# Side-chain swaps in a minibinder against a DUF3168 domain-containing protein

The target was a DUF3168 domain-containing protein from Pseudomonadota.

Target sequence: MVEDDIRAVLGPLVADEVYPGVAPDGASQPRITYHWVGGAPLNFLEGVPDLRNGRLQIDVWAELDQDAARIVRQAEDALRLSPILRATTEGGALSDHEPDTKLYARKQTFSIWFKD

Starting binder: QSIFSLFSKKELIAMLESAINTLIEDPEYKRQLLDQLEMLKWMADELSFELVVRVVEEGMRQVGMVYEEQLRRAQ

Every structure and change in binding described here was computed, and none was measured.

## Q to K at position 36

The first variant swapped Q to K at position 36, in the binder's second helix. Q36 hydrogen-bonded to the backbone of target L42 and F44 and lay against target N43, F44, L45 and W113.

Carrying lysine, the binder was predicted to be weaker than the starting design, which remained the template for further swaps. The variant could not be placed reliably on the target. An amide both donates and accepts hydrogen bonds, so a longer, charged side chain that only donates probably suited this backbone poorly.

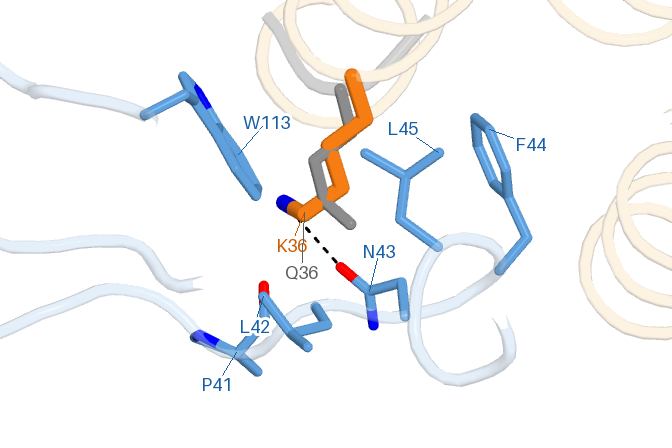
Q to K at position 36 near target P41 through L45 and W113, with the old side chain gray, the new one orange and target residues blue. The close-ups each come from a single predicted structure, whose polar contacts are dashed; only those that persist from model to model count as bonds in the text.

## L to H at position 33, Q to I at position 62

Next came L to H at position 33 with Q to I at position 62. Both original residues touched target L42 and F44, and Q62, in helix 3, hydrogen-bonded to the target's N43 backbone.

The predicted call was a large loss of binding, with no dependable pose. Putting a polar ring against hydrophobic residues could have hurt, as could removing the amide, but the effects were inseparable.

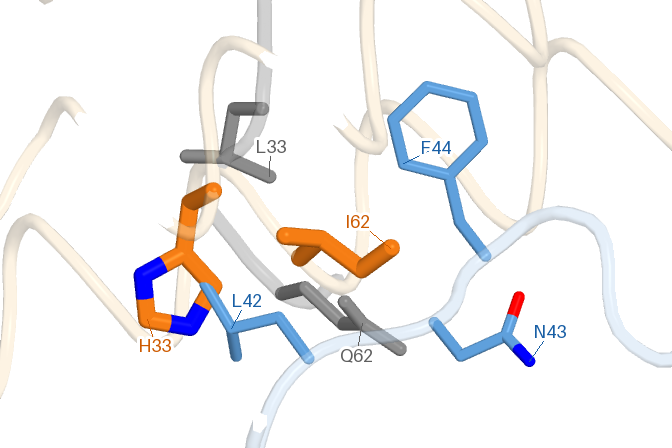
Q to I at position 62 and L to H at position 33, overlaid on the earlier pose beside target L42, N43 and F44.

## M to Y at position 43, V to F at position 55

The binder was changed by M to Y at position 43 and V to F at position 55. M43 had rested on target V48 and L51, and V55 on target F44.

What followed was a severe predicted impairment, and the binding geometry became uncertain. Either ring may have been too bulky for its site.

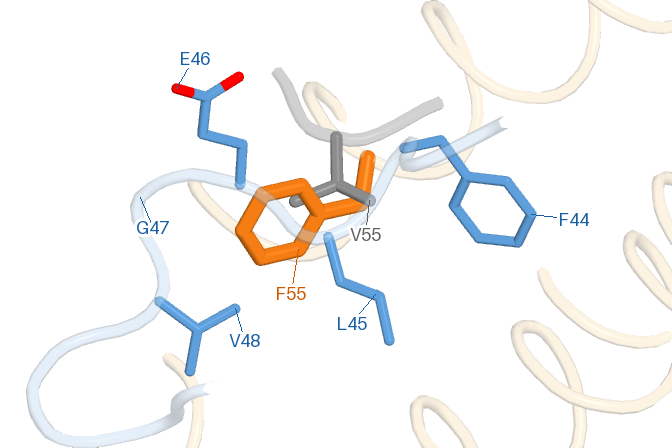
V to F at position 55 beside target F44 through V48.

## Q to N at position 36, E to I at position 38

This variant combined Q to N at position 36 with E to I at position 38. Q36 held the backbone of the target's L42–F44 loop, while E38 only grazed target R86.

Its modelled binding far outperformed the template's, and both swaps were carried forward. N36 kept the hydrogen bonds to target L42 and F44 but no longer touched target L45, which binder V55 now reached. I38 had no consistent target contact in this model. The shorter amide may have let the loop settle closer, though this pair alone could not show which swap mattered.

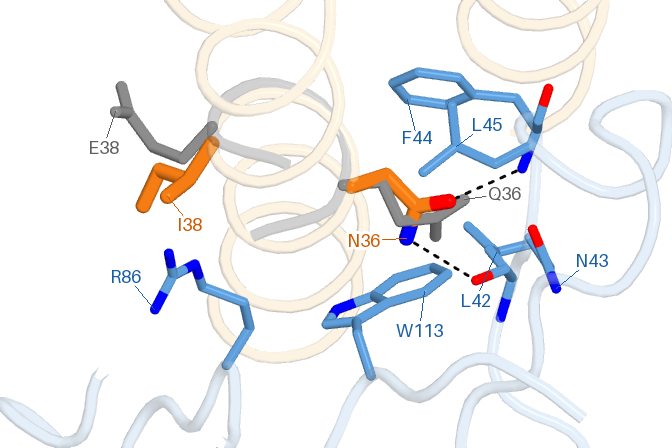
Q to N at position 36 and E to I at position 38, with target L42 through L45, R86 and W113.

## Q to W at position 32

The swap under evaluation was Q to W at position 32. In the template, Q32 leaned on target P41 and hydrogen-bonded to the target's L42 backbone.

The resulting binder was predicted to be far looser. W32 retained those interactions and added target A40, N43, N53 and W113. However, binder Y29 left target L42, and binder R31 lost its salt bridge to target E90. Accommodating the indole probably displaced this part of helix 2.

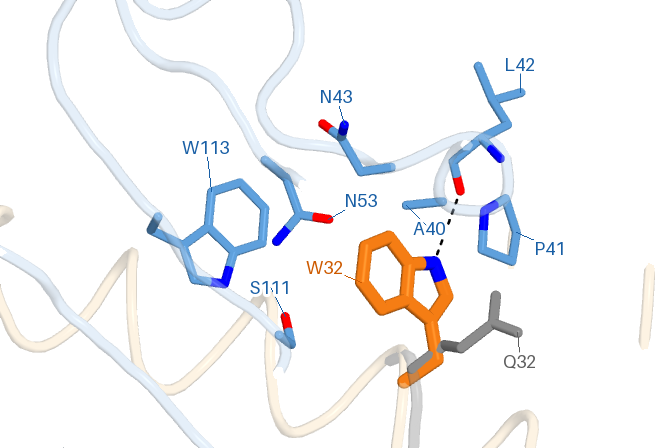
Q to W at position 32 among target A40 through N43, N53, S111 and W113.

## D to L at position 35, L to H at position 51

Here D to L at position 35 accompanied L to H at position 51. D35 hydrogen-bonded to target T88, S111 and W113, whereas the binder's L51 merely brushed target G47 and P49.

Put simply, the pair was expected to make the binder stick much less tightly. No trustworthy pose emerged. Leucine's side chain cannot replace aspartate's hydrogen bonds, making it the likelier culprit, although histidine may have contributed.

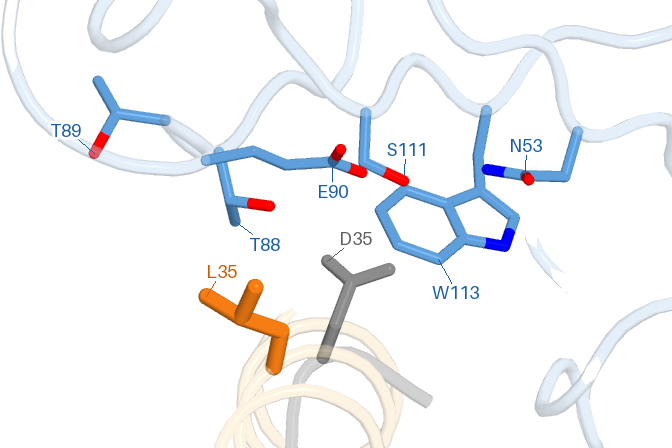
D to L at position 35 near target T88, S111 and W113.

## L to N at position 40, V to F at position 66

The next swaps were L to N at position 40 and V to F at position 66. L40 sat against target L45, and V66 scarcely reached target L42.

Carrying both, the binder was computed to be much weaker than the template, with no settled placement. Asparagine plausibly spoiled a hydrophobic contact, but crowding by phenylalanine was also possible.

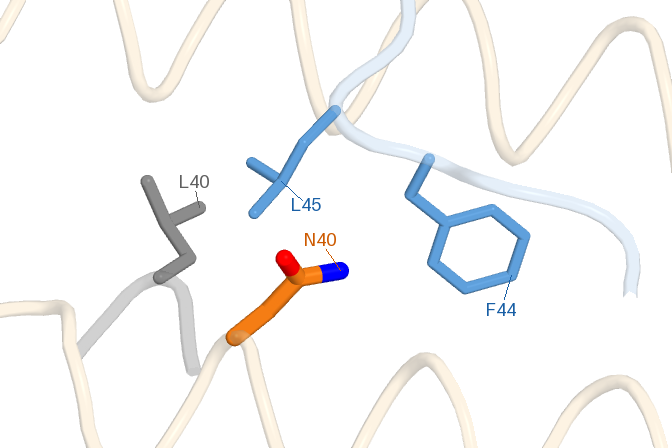
L to N at position 40 beside target F44 and L45.

## W to F at position 42, L to I at position 51

This variant paired W to F at position 42 with L to I at position 51. Binder W42 lay against target R86, and binder L51 skimmed target G47 and P49.

The computed call was a large loss. Binder F42 still met target R86, and I51 rested on target P49, so the contacts did not explain the drop.

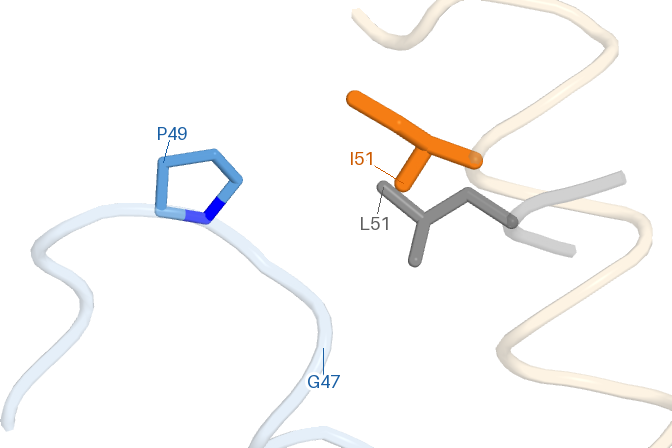
L to I at position 51 beside target G47 and P49.

## V to F at position 52

The binder was changed by V to F at position 52, a helix 3 site with no lasting target contact.

What followed was a predicted enhancement, and this variant became the template. F52 made no regular contact with the target either, leaving the gain unexplained at the interface. The larger ring might have improved packing between the binder's own helices.

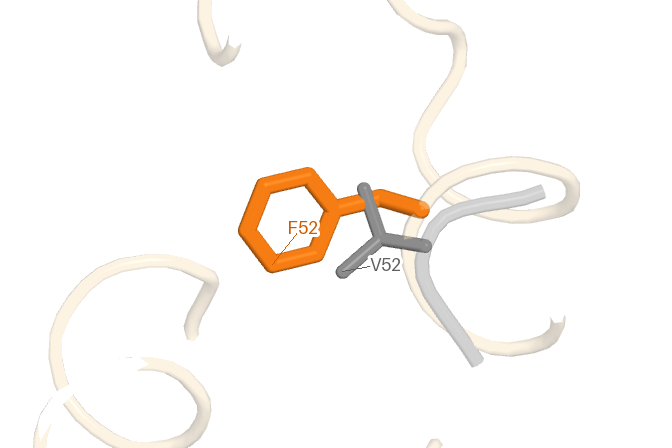
V to F at position 52, with no target residue close enough to draw.

## L to F at position 40

With L to F at position 40, an aromatic ring replaced the leucine that touched target L45.

The variant's predicted binding underperformed the template's. F40 reached both target F44 and L45, but binder D35 lost its packing against target W113. The extra bulk may have shifted helix 2, adding one contact at the expense of a more useful one.

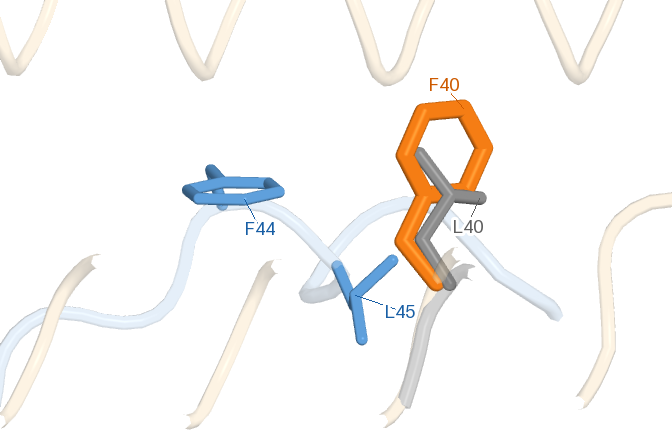
L to F at position 40 against target F44 and L45.

## E to K at position 46, Q to E at position 62

Under evaluation were E to K at position 46 and Q to E at position 62. E46 had marginal contact with target K115, while Q62 bonded to the target's N43 backbone and touched target F44.

The result was modelled as a far looser binder. K46 had no stable target partner, and E62 bonded to the target's F44 backbone instead. Binder L33 and N36 gained loop contacts, but Y29 and R31 lost target L42 and E90, respectively. Charged glutamate cannot donate a hydrogen bond as glutamine does, which may have shifted the binder. Repulsion between K46 and target K115 could also have contributed.

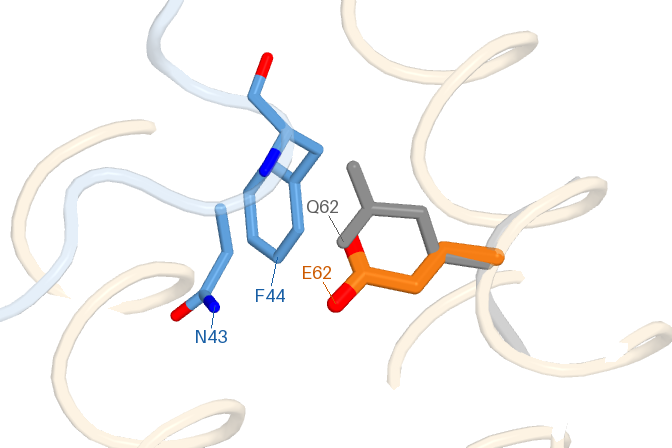
Q to E at position 62 near target N43 and F44, with the old binder overlaid on the new pose.

## Q to R at position 32, L to F at position 33

Next, Q to R at position 32 was joined by L to F at position 33. Q32 contacted target P41 and L42, and L33 touched target L42 and F44.

In short, the binder was predicted to stick less tightly. R32 kept the backbone bond to target L42, added hydrogen bonds to target N53 and S111, and formed a salt bridge with target E90. F33 kept leucine's partners. These contacts did not account for the loss, although burying a charge can cost more than its new bonds repay.

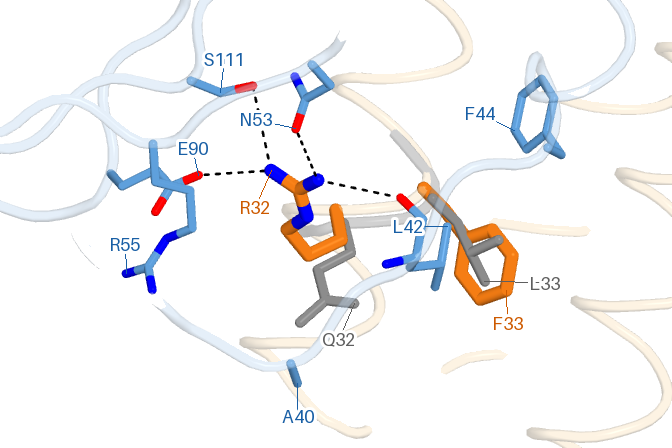
Q to R at position 32 and L to F at position 33, with target L42, F44, N53, E90 and S111.

## Q to Y at position 32, Q to E at position 62

The swaps Q to Y at position 32 and Q to E at position 62 replaced amides that bonded to the target backbone at L42 and N43, respectively.

Carrying these, the binder was expected to be far weaker than the template, and its pose was unresolved. Both variants containing E62 had thus fared badly, which cast suspicion on glutamate without isolating it.

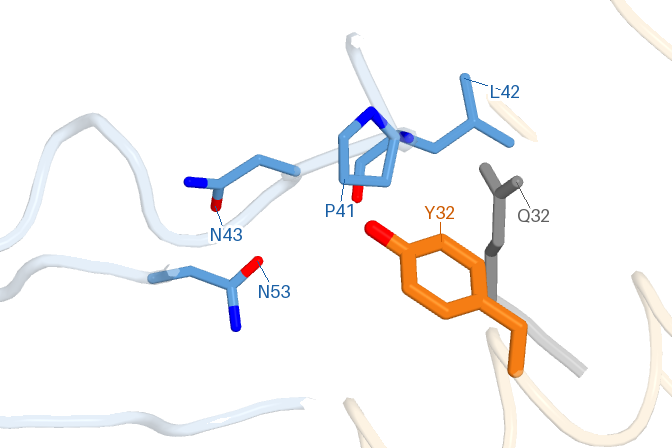
Q to Y at position 32, overlaid on the earlier pose near target P41, L42, N43 and N53.

## N to W at position 36, V to M at position 55

This variant carried N to W at position 36 and V to M at position 55. N36 bonded to the backbone of target L42 and F44, while V55 touched target F44 and L45.

The predicted call was a heavy loss, without a credible bound arrangement. Tryptophan probably could neither fit asparagine's space nor reproduce its bonding, and methionine may have added crowding.

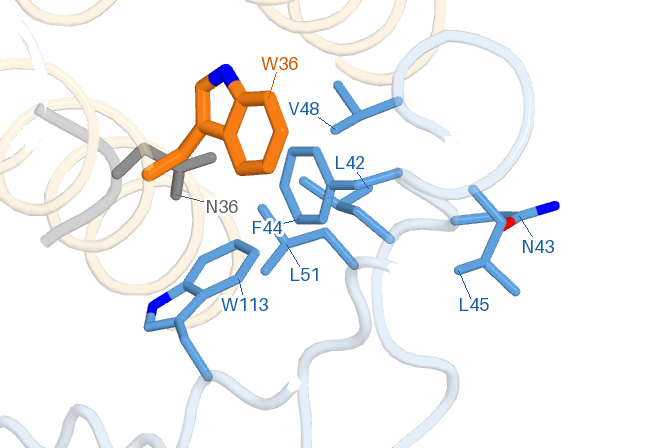
N to W at position 36 among target L42 through L45, V48, L51 and W113.

## W to F at position 42, V to A at position 55

The binder was altered by W to F at position 42, which touched target R86, and V to A at position 55, which touched target F44 and L45.

Impaired binding followed in the prediction. Binder F42 stayed on target R86, but A55 hardly reached valine's partners, and binder I38 lost a contact it had made with target T88 in the template. Alanine likely left a gap, though the smaller ring at position 42 could have shared the blame.

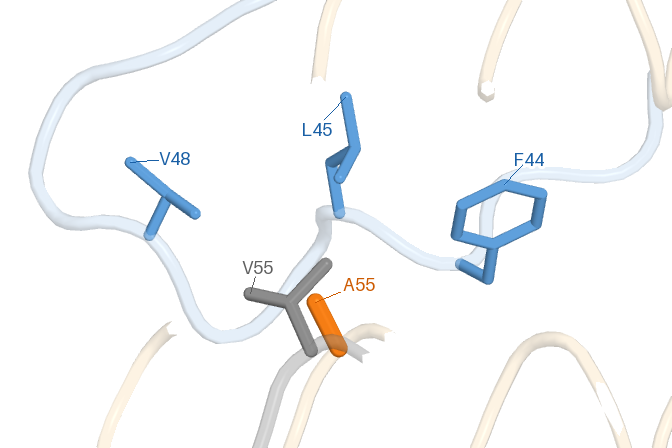
V to A at position 55 near target F44, L45 and V48.

## V to L at position 66

The swap V to L at position 66 lengthened a side chain that only brushed target L42.

This variant's computed binding roughly paralleled the template's, and valine was retained. L66 still just grazed target L42. Binder Q32 gained packing on that residue, while D35 lost packing on target W113. The site seemed peripheral enough to tolerate a modest change.

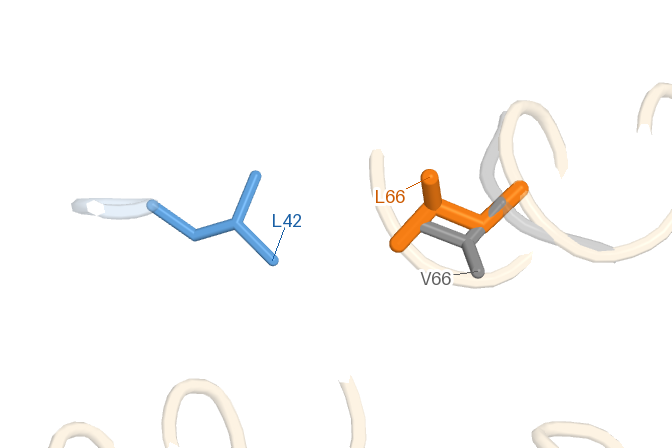
V to L at position 66 beside target L42.

## Q to N at position 32, N to E at position 36

The pair evaluated here was Q to N at position 32 and N to E at position 36. Both original amides bonded to the target's L42 backbone, and N36 also to that of target F44.

The resulting binder was predicted to be much looser. N32 lost its bond and made only glancing contacts. E36 bonded to the backbone of target N43, F44 and L45, and nearby binder leucines gained loop contacts, but Y29 and R31 lost target L42 and E90. The interface apparently rearranged, perhaps at the added cost of burying glutamate's charge.

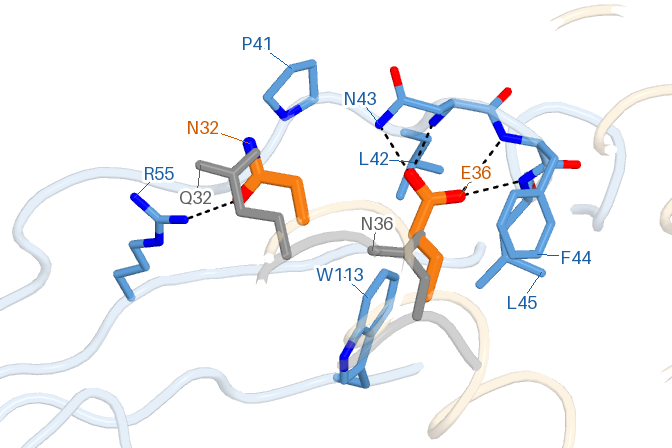
N to E at position 36 and Q to N at position 32, with target P41 through L45, R55 and W113.

## N to Q at position 36

The swap N to Q at position 36 restored the starting residue while keeping I38 and F52. Besides its backbone bonds, N36 touched target N43, F44 and W113.

Put simply, the reversal was predicted to make the binder stick far less tightly. Q36 bonded to the same backbone and regained target L45, while binder V55 lost it. This isolated the value of asparagine: one extra methylene seemingly kept the loop from seating against helix 3.

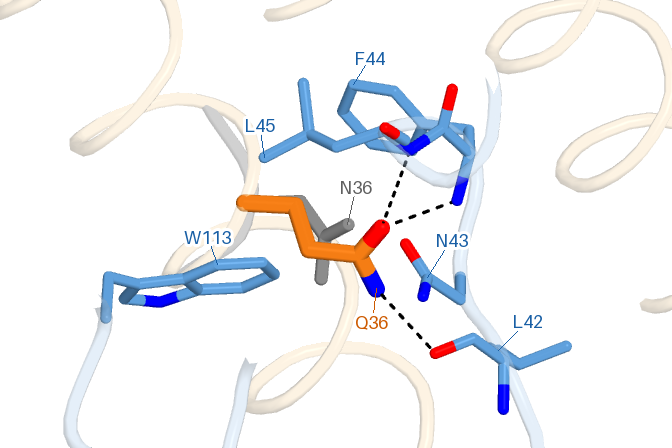
N to Q at position 36 beside target L42 through L45 and W113.

## The resulting design and the target's preferences

The best design carried Q to N at position 36, E to I at position 38 and V to F at position 52. It was predicted to bind far better than the start, with a confidently modelled interface.

Final binder: QSIFSLFSKKELIAMLESAINTLIEDPEYKRQLLDNLIMLKWMADELSFELFVRVVEEGMRQVGMVYEEQLRRAQ

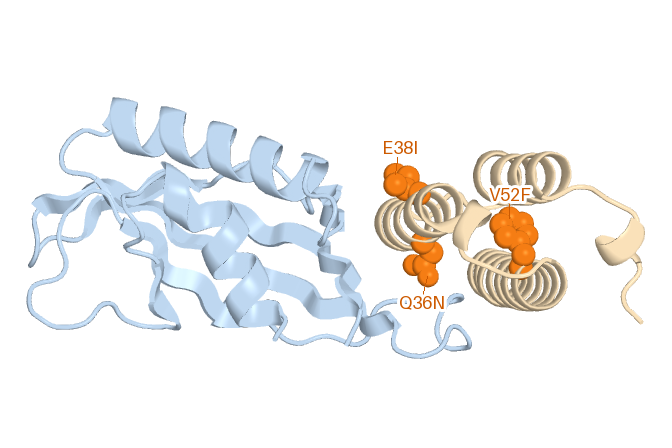
The final complex, with the target pale blue, the binder pale orange and side chains that differ from the start as orange spheres.

The predictions favored neutral amides along the backbone of the target's L42–F44 loop, above all a short asparagine at binder position 36, supported by Q32 and Q62. Moderately sized hydrophobic side chains surrounded them: binder L16, L33, L40 and V55 covered target L42, F44 and L45, while M39, M43 and L47 extended the patch to target V48 and L51. The favored design also kept binder D35 bonded to target T88, S111 and W113, R31 paired with target E90, Y29 on target L42 and W42 on target R86. Away from the interface, F52 improved predicted binding, whereas I38 was never tested alone.

The predictions disfavored longer or charged residues at position 36 and aromatic bulk at positions 32 and 40. Paired swaps argued, less conclusively, against resizing V55 or replacing D35, W42 or Q62. Added contacts were a poor guide, especially when they came at the expense of those made by binder Y29 and R31.